Interviewer: The target is a GatB/YqeY domain-containing protein from Actinomycetes: MPVRQALRDDLKKALKERDKTATATIRSALAAIANAEAVPVPDDSQALPLGTVGLSSDVERRALDPEDVREILRAEAAERRTALAEYQRAGQQAMAERMRAELQVLARYVEPEEGRPS

The starting design is a 67-residue minibinder: PSIDEYVAMLLKAVYYKDKERAVNIIWSQSIEDLKELKERFEAMGMHGVAGVIEEAIKVKKMEEADN

Predicted structure:
């Protein structure tokens, strides 16, 4: 859908601009989406983060709607918010700055966190 | 490292659930090597990993078309 294509287009721009943080972040986001798309519906068996058991070829794709893609990207952002808090607590300023920059990149593609009352 | 060594490295990263390392291994490869890696992982039934490899191939081909 549009978000996934926007990620690919923006990766190309990030590479031309030599923006290493945006490049790494967008590559990670695309990987998360591609992995979720290829995973059969799990039933509590062990699922690998980047692989699953299935038939050959890439035929068994889960159709991802735009909200599925946004949810995946929100999870990517949540991981980075957790890491940011840990780096700040540990006084690791360079890594905290990296996490903030990656979060800014991901924010381009996710709606603000107000889709739910809570 | 040879293609067999990259297969082993990627399998290890997947086994230990090291997403960052797996992504780094995949994106560091040439398109030619990625095509072989994809075939190897498809043959092992690891379709999630193969999907990530295919995404990397797709993006790298876009980069070549622009350059």
């Amino acid at each position: 859908m549009p978000v996934r294509q926007a990620l690919r287009d923006d990766l190309k721009k990030a590479l031309k601009e030599r923006d290493k943080t945006a490049t790494a972040t967008i590559r990670s986001a695309l990987a998360a989406i591609a992995n979720a798309e290829a995973v059969p519906v799990p039933d509590d068996s062990q699922a690998l983060p980047l692989g699953t058991v299935g038939l050959s070829s890439d035929v068994e794709r889960r159709a991802l709607d735009p909200e599925d893609v946004r949810e995946i990207l929100r999870a990517e952002a949540a991981e980075r918010r957790t890491a940011l808090a840990e780096y700040q607590r540990a006084g690791q300023q360079a890594m905290a700055e990296r996490m903030r920059a990656e979060l800014q990149v991901l924010a381009r593609y996710v709606e603000p966190e107000e889709g739910r009352p809570s | 490292p040879s293609i067999d060594e990259y297969v082993a490295m990627l399998l290890k990263a997947v086994y230990y659930k090291d997403k960052e390392r797996a992504v780094n291994i995949i994106w560091s490869q040439s398109i030619e090597d990625l095509k072989e890696l994809k075939e190897r992982f498809e043959a092992m039934g690891m379709h999630g990993v193969a999907g990530v490899i295919e995404e990397a191939i797709k993006v790298k081909k876009m980069e070549e078309a622009d350059n």

What does the site look like?

Designer: It is mostly helical. The target offers positive charges at Arg4, Arg8 and Lys12, and nonpolar surface at Leu11, Leu30, Ala31 and Ala34. The binder meets it with its second and fourth helices. Every structure and outcome here is computed, with no experimental confirmation. Each candidate is compared with the working design, the best so far, and replaces it only if predicted to bind better.

Interviewer: Does arginine in place of Glu39, with alanine in place of Gly51, make a better binder?

Designer: Yes, a better one by prediction, and both swaps carry forward. Position 39, in the third helix, has no steady target contact either way. In the fourth helix, Gly51 only grazes the target's Ala34, while alanine rests against it. The added methyl group plausibly helps, though this pair cannot separate the two effects.

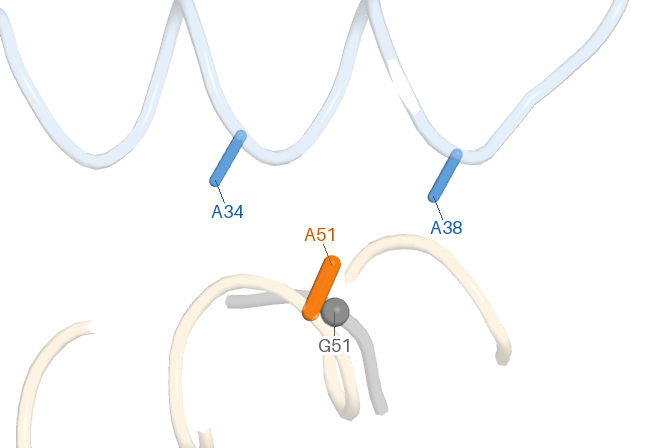
Alanine in place of Gly51 near the target's Ala34 and Ala38, with the old side chain gray, the new one orange and target residues blue. In every panel, a dashed line is a polar contact in that particular model; only those that persist from model to model count as bonds in the text.

Interviewer: Does alanine in place of Trp27, with arginine in place of Glu55, leave binding unchanged?

Designer: No, predicted binding falls sharply, and no reliable complex emerges. Trp27, in the second helix, lies against the target's Leu11 and Arg27. Glu55, in the fourth, forms salt bridges with the target's Arg4 and Arg8. Losing the ring or bringing like charges together could each be responsible.

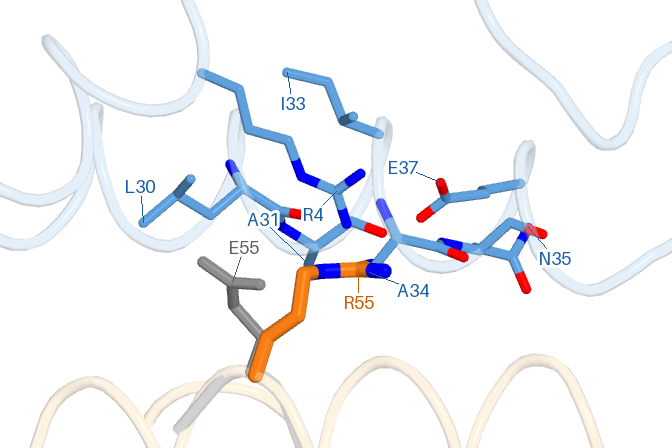
Arginine in place of Glu55, laid onto the earlier design's pose, with target residues including Arg4, Leu30 and Ala34.

Interviewer: Tell me whether leucine in place of Glu20 improves affinity.

Designer: No, predicted affinity drops steeply. Glu20, in the second helix, makes a salt bridge with the target's Arg98. Leucine cannot, and only brushes the target's Ser28 and Arg80, so it seems to give up a charge pair for almost nothing.

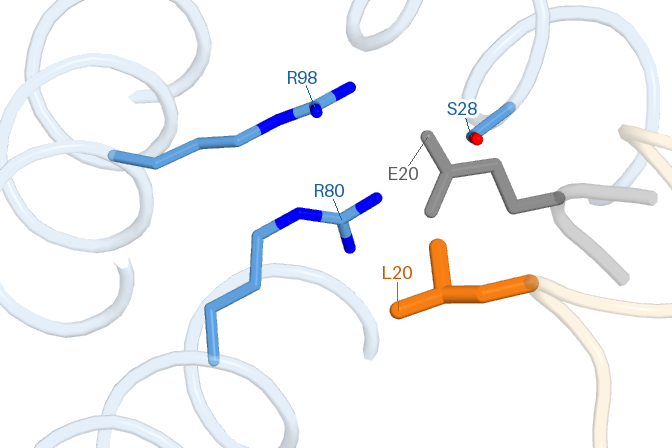
Leucine in place of Glu20, with the target's Ser28, Arg80 and Arg98.

Interviewer: What's the verdict on aspartate in place of Glu55?

Designer: Unfavourable, with weaker predicted binding. Aspartate keeps both salt bridges to the target's Arg4 and Arg8 but, being one carbon shorter, loses the contact with its Leu30. The binder's Lys58 also leaves the like-charged Arg8 of the target, without rescuing the result. Reach apparently matters alongside charge.

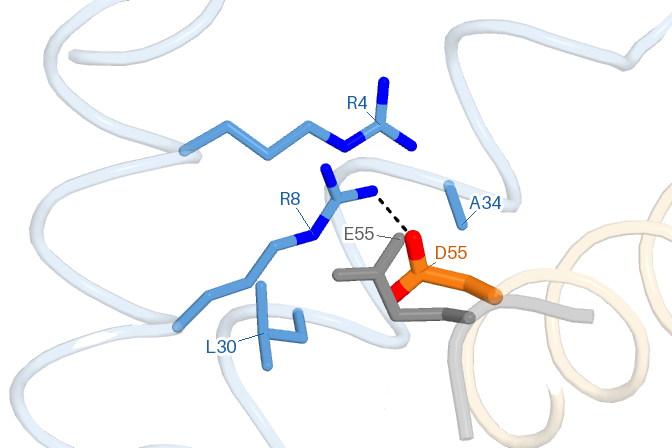
Aspartate in place of Glu55, with the target's Arg4, Arg8, Leu30 and Ala34.

Interviewer: Where does isoleucine in place of Glu63 stand relative to the working design?

Designer: Far ahead in predicted binding, so it carries forward. Glu63, late in the fourth helix, only skims the target's Lys12 and Leu15, whereas isoleucine settles against Lys12. Lysine has a long hydrocarbon stem beneath its charge, which probably makes a good surface for a nonpolar partner.

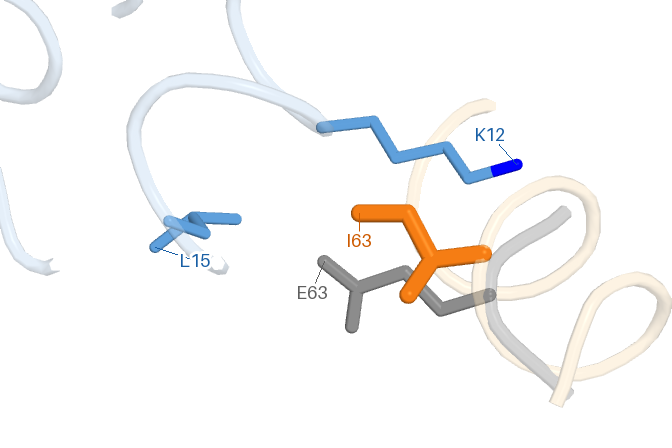
Isoleucine in place of Glu63, with the target's Lys12 and Leu15.

Interviewer: Does glycine in place of Asp4 make the binder bind better?

Designer: No, predicted binding stays about the same. Neither residue makes steady target contact from this spot in the first helix. The pose shifts and the binder's Val59 leaves the target's Leu11, at no evident cost. Asp4 stays.

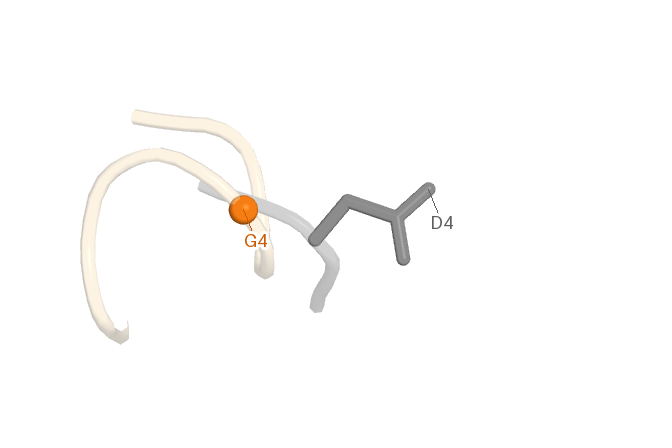
Glycine in place of Asp4, with no target residue close enough to draw.

Interviewer: Does phenylalanine in place of Ala51 make a better binder?

Designer: Yes, the prediction improves, and it joins the working design. Alanine reaches only the target's Ala34, while the ring also covers Glu37, Ala38 and Arg61. Elsewhere, the binder's His47 meets the target's Val59, its Glu54 forms a salt bridge with Arg61, and its Lys58 leans on Arg8. The ring seems to fill available space and seat the helix more fully.

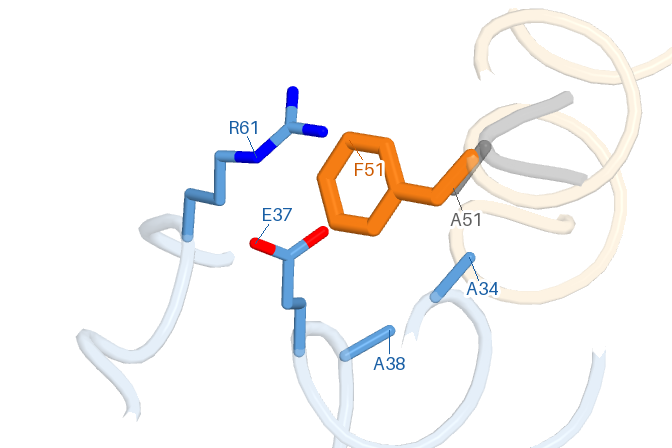
Phenylalanine in place of Ala51, with the target's Ala34, Glu37, Ala38 and Arg61.

Interviewer: Does tryptophan in place of both Glu20 and Val52 leave binding unchanged?

Designer: No, predicted binding goes down a long way, with no dependable pose. The binder gives up Glu20's salt bridge to the target's Arg98 and puts a bulky ring where Val52, in the fourth helix, sits against the target's Ala31 and Asn35. Either swap might account for it.

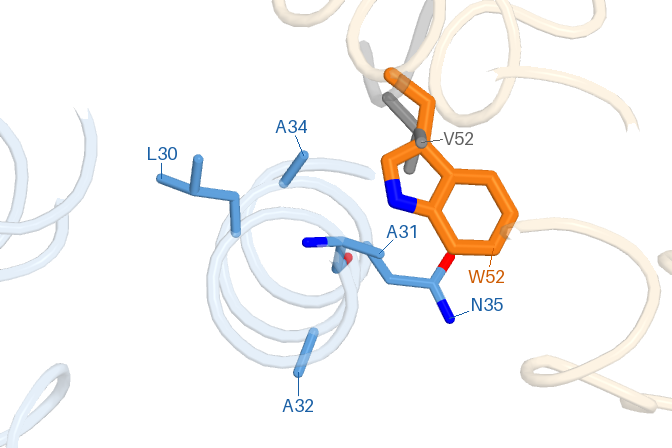
Tryptophan in place of Val52, with target residues including Leu30, Ala31 and Asn35.

Interviewer: Does affinity improve with glutamate in place of Asp66?

Designer: No, predicted affinity is steady, so Asp66 stays. Both acids, near the binder's end, form a salt bridge with the target's Lys12, which may be what counts. Glutamate loses the close packing against that lysine, as does the binder's Met62, and its Lys58 comes off the target's Arg8, all with little effect.

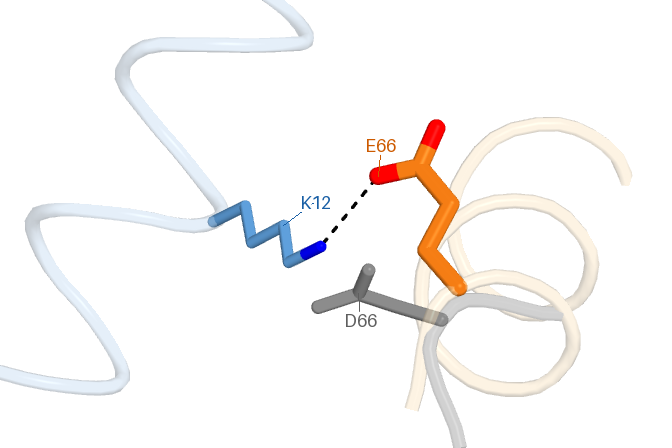
Glutamate in place of Asp66, with the target's Lys12.

Interviewer: What's the verdict on aspartate in place of Trp27?

Designer: Strongly unfavourable for predicted binding, and the binder finds no convincing position. A small acid might pair with the target's Arg27, but it cannot cover that residue and Leu11 as the ring does. This swap comes alone, so it points directly to the tryptophan's importance.

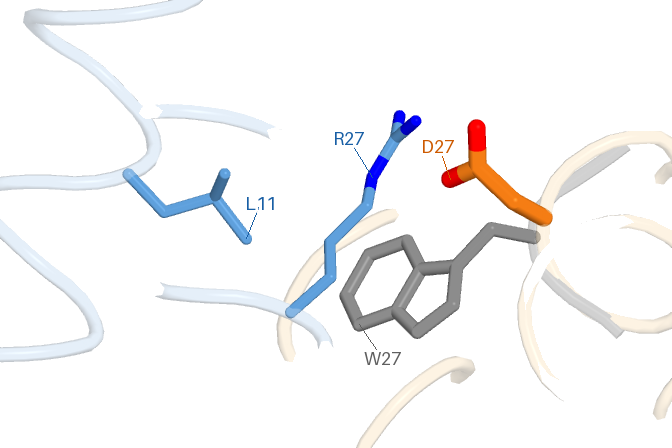
Aspartate in place of Trp27, laid onto the earlier design's pose, with the target's Leu11 and Arg27.

Interviewer: Where does phenylalanine in place of Val52 stand?

Designer: Far behind the working design in predicted binding. The ring keeps the target's Ala31 and reaches Leu30, but loses Asn35. It probably fits poorly in a space that suits valine, even though the same ring helps one position earlier.

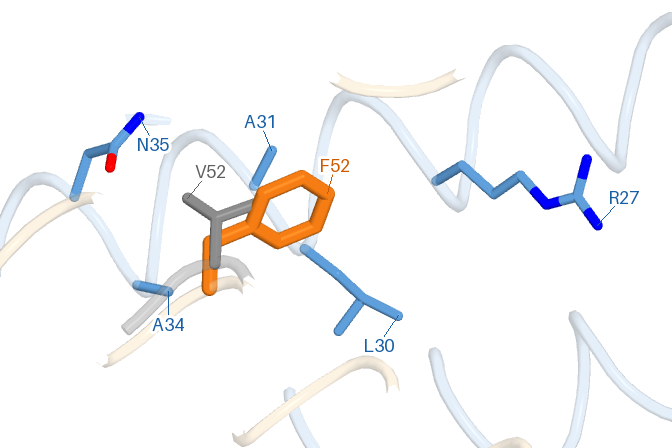
Phenylalanine in place of Val52, with target residues including Leu30, Ala31 and Asn35.

Interviewer: Does isoleucine in place of Val52 make it bind better?

Designer: No, predicted binding is much the same, and valine stays. Isoleucine holds both contacts, with the target's Ala31 and Asn35. Like valine, it branches at the first side-chain carbon, so it likely presents a similar shape.

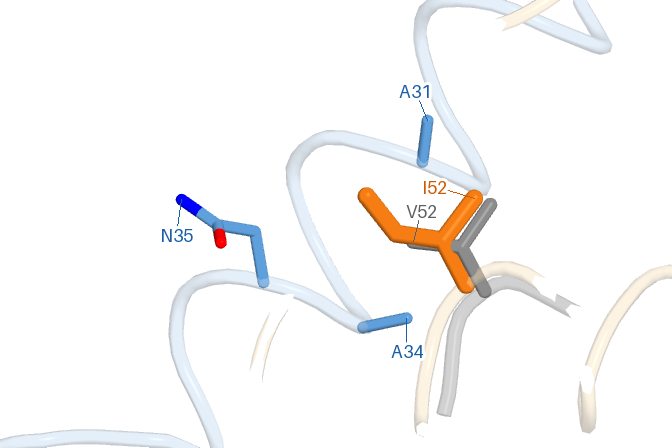
Isoleucine in place of Val52, with the target's Ala31, Ala34 and Asn35.

Interviewer: Does methionine in place of Glu55 make a better binder?

Designer: No, a far worse one by prediction. Methionine touches the target's Arg8 and Leu30 but forms neither salt bridge. The pose shifts, separating the binder's Phe51, Glu54 and Ile63 from the target's Ala34, Arg61 and Lys12 respectively. I infer that the charge helps hold the whole helix in position.

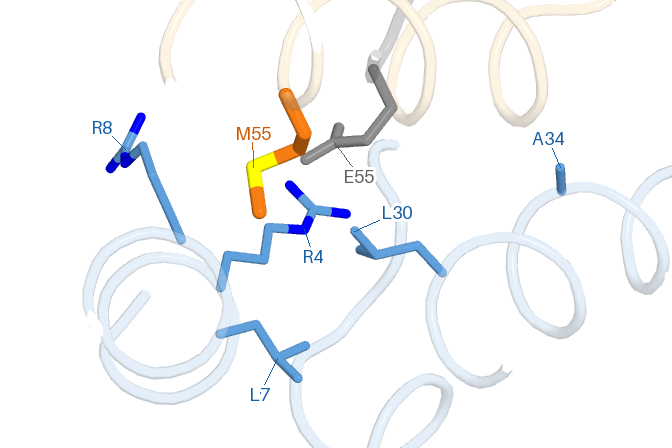
Methionine in place of Glu55, with target residues including Arg4, Arg8 and Leu30.

Interviewer: Does leucine in place of Val52 leave binding unchanged?

Designer: No, predicted binding drops heavily. Leucine keeps the target's Ala31 but, like phenylalanine, loses Asn35. It is the same size as isoleucine and branches one carbon farther out, which suggests that shape matters here beyond size.

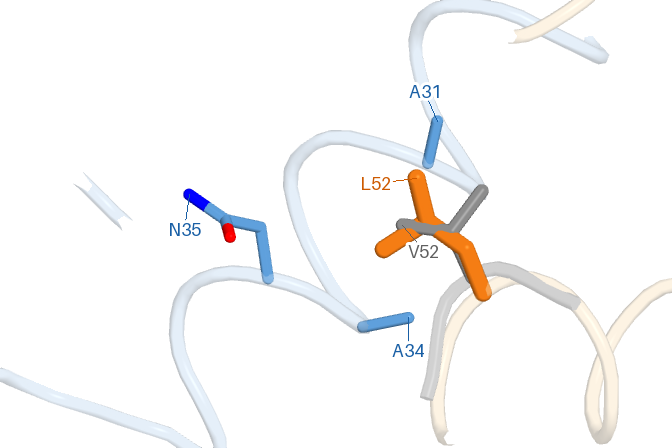
Leucine in place of Val52, with the target's Ala31, Ala34 and Asn35.

Interviewer: Tell me whether glutamate in place of Gly45 improves affinity.

Designer: No, predicted affinity holds level, so glycine stays. This binder loop position has no steady target contact, and glutamate only grazes the target's Val53, Gly54 and Leu55, none of which offers a positive charge. The binder's Lys58 slips off the target's Arg8 without apparent penalty.

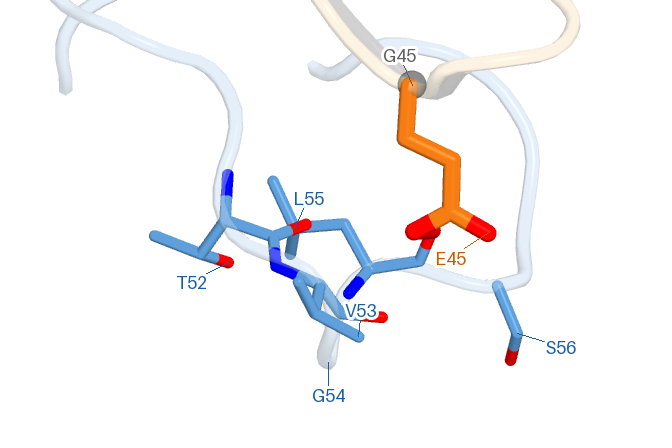
Glutamate in place of Gly45, with the target's stretch from Thr52 to Ser56.

Interviewer: What's the verdict on tryptophan in place of Glu55?

Designer: Very unfavourable for predicted binding, with no trustworthy placement on the target. Tryptophan cannot replace the salt bridges to the target's Arg4 and Arg8, and its bulk may also crowd the space beside Leu30.

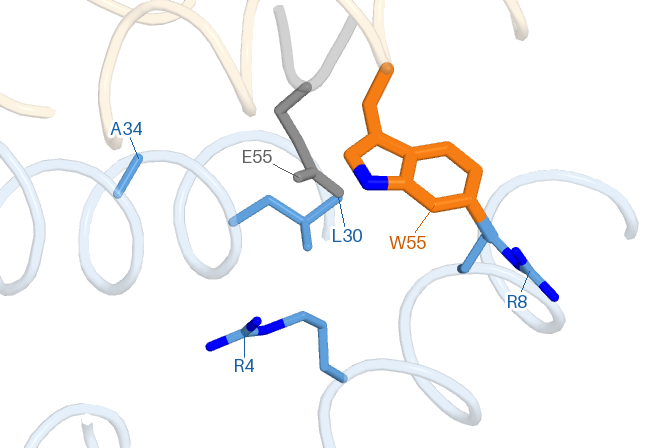
Tryptophan in place of Glu55, with the target's Arg4, Arg8, Leu30 and Ala34.

Interviewer: Where does glutamate in place of Arg39 stand?

Designer: Level with the working design in predicted binding, so arginine stays. Neither residue contacts the target steadily. Since this undoes half of the first candidate at no clear cost, that early gain probably came from alanine at position 51.

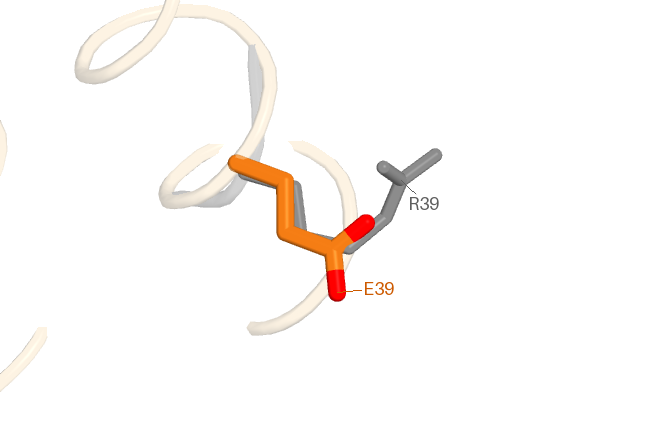
Glutamate in place of Arg39, with no target residue close enough to draw.

Interviewer: Which design is best overall?

Designer: The one carrying Arg39, Phe51 and Ile63. It is predicted to bind far better than the start, with a confidently modelled interface: PSIDEYVAMLLKAVYYKDKERAVNIIWSQSIEDLKELKRRFEAMGMHGVAFVIEEAIKVKKMIEADN

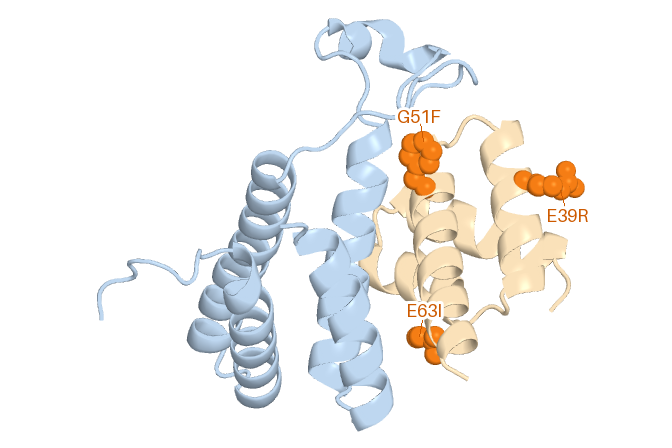
The final complex, target pale blue and binder pale orange, with side chains that differ from the start as orange spheres.

Interviewer: What does this target want from a binder?

Designer: The predictions favor glutamate at binder position 55, charged to pair with the target's Arg4 and Arg8 and long enough to reach Leu30. They favor Trp27 over the target's Leu11 and Arg27, and Glu20 opposite its Arg98. Binder position 52 suits valine or isoleucine against the target's Ala31 and Asn35. The gains come from an aromatic ring at 51, spanning the target's Ala34 to Arg61, and from nonpolar isoleucine at 63 against its Lys12. Either acid serves at 66, and the swaps at 4, 39 and 45 matter little.

The predictions argue against removing the charge at 20 or 55, shortening the acid at 55, trading Trp27 for a small residue, and putting leucine or a ring at 52.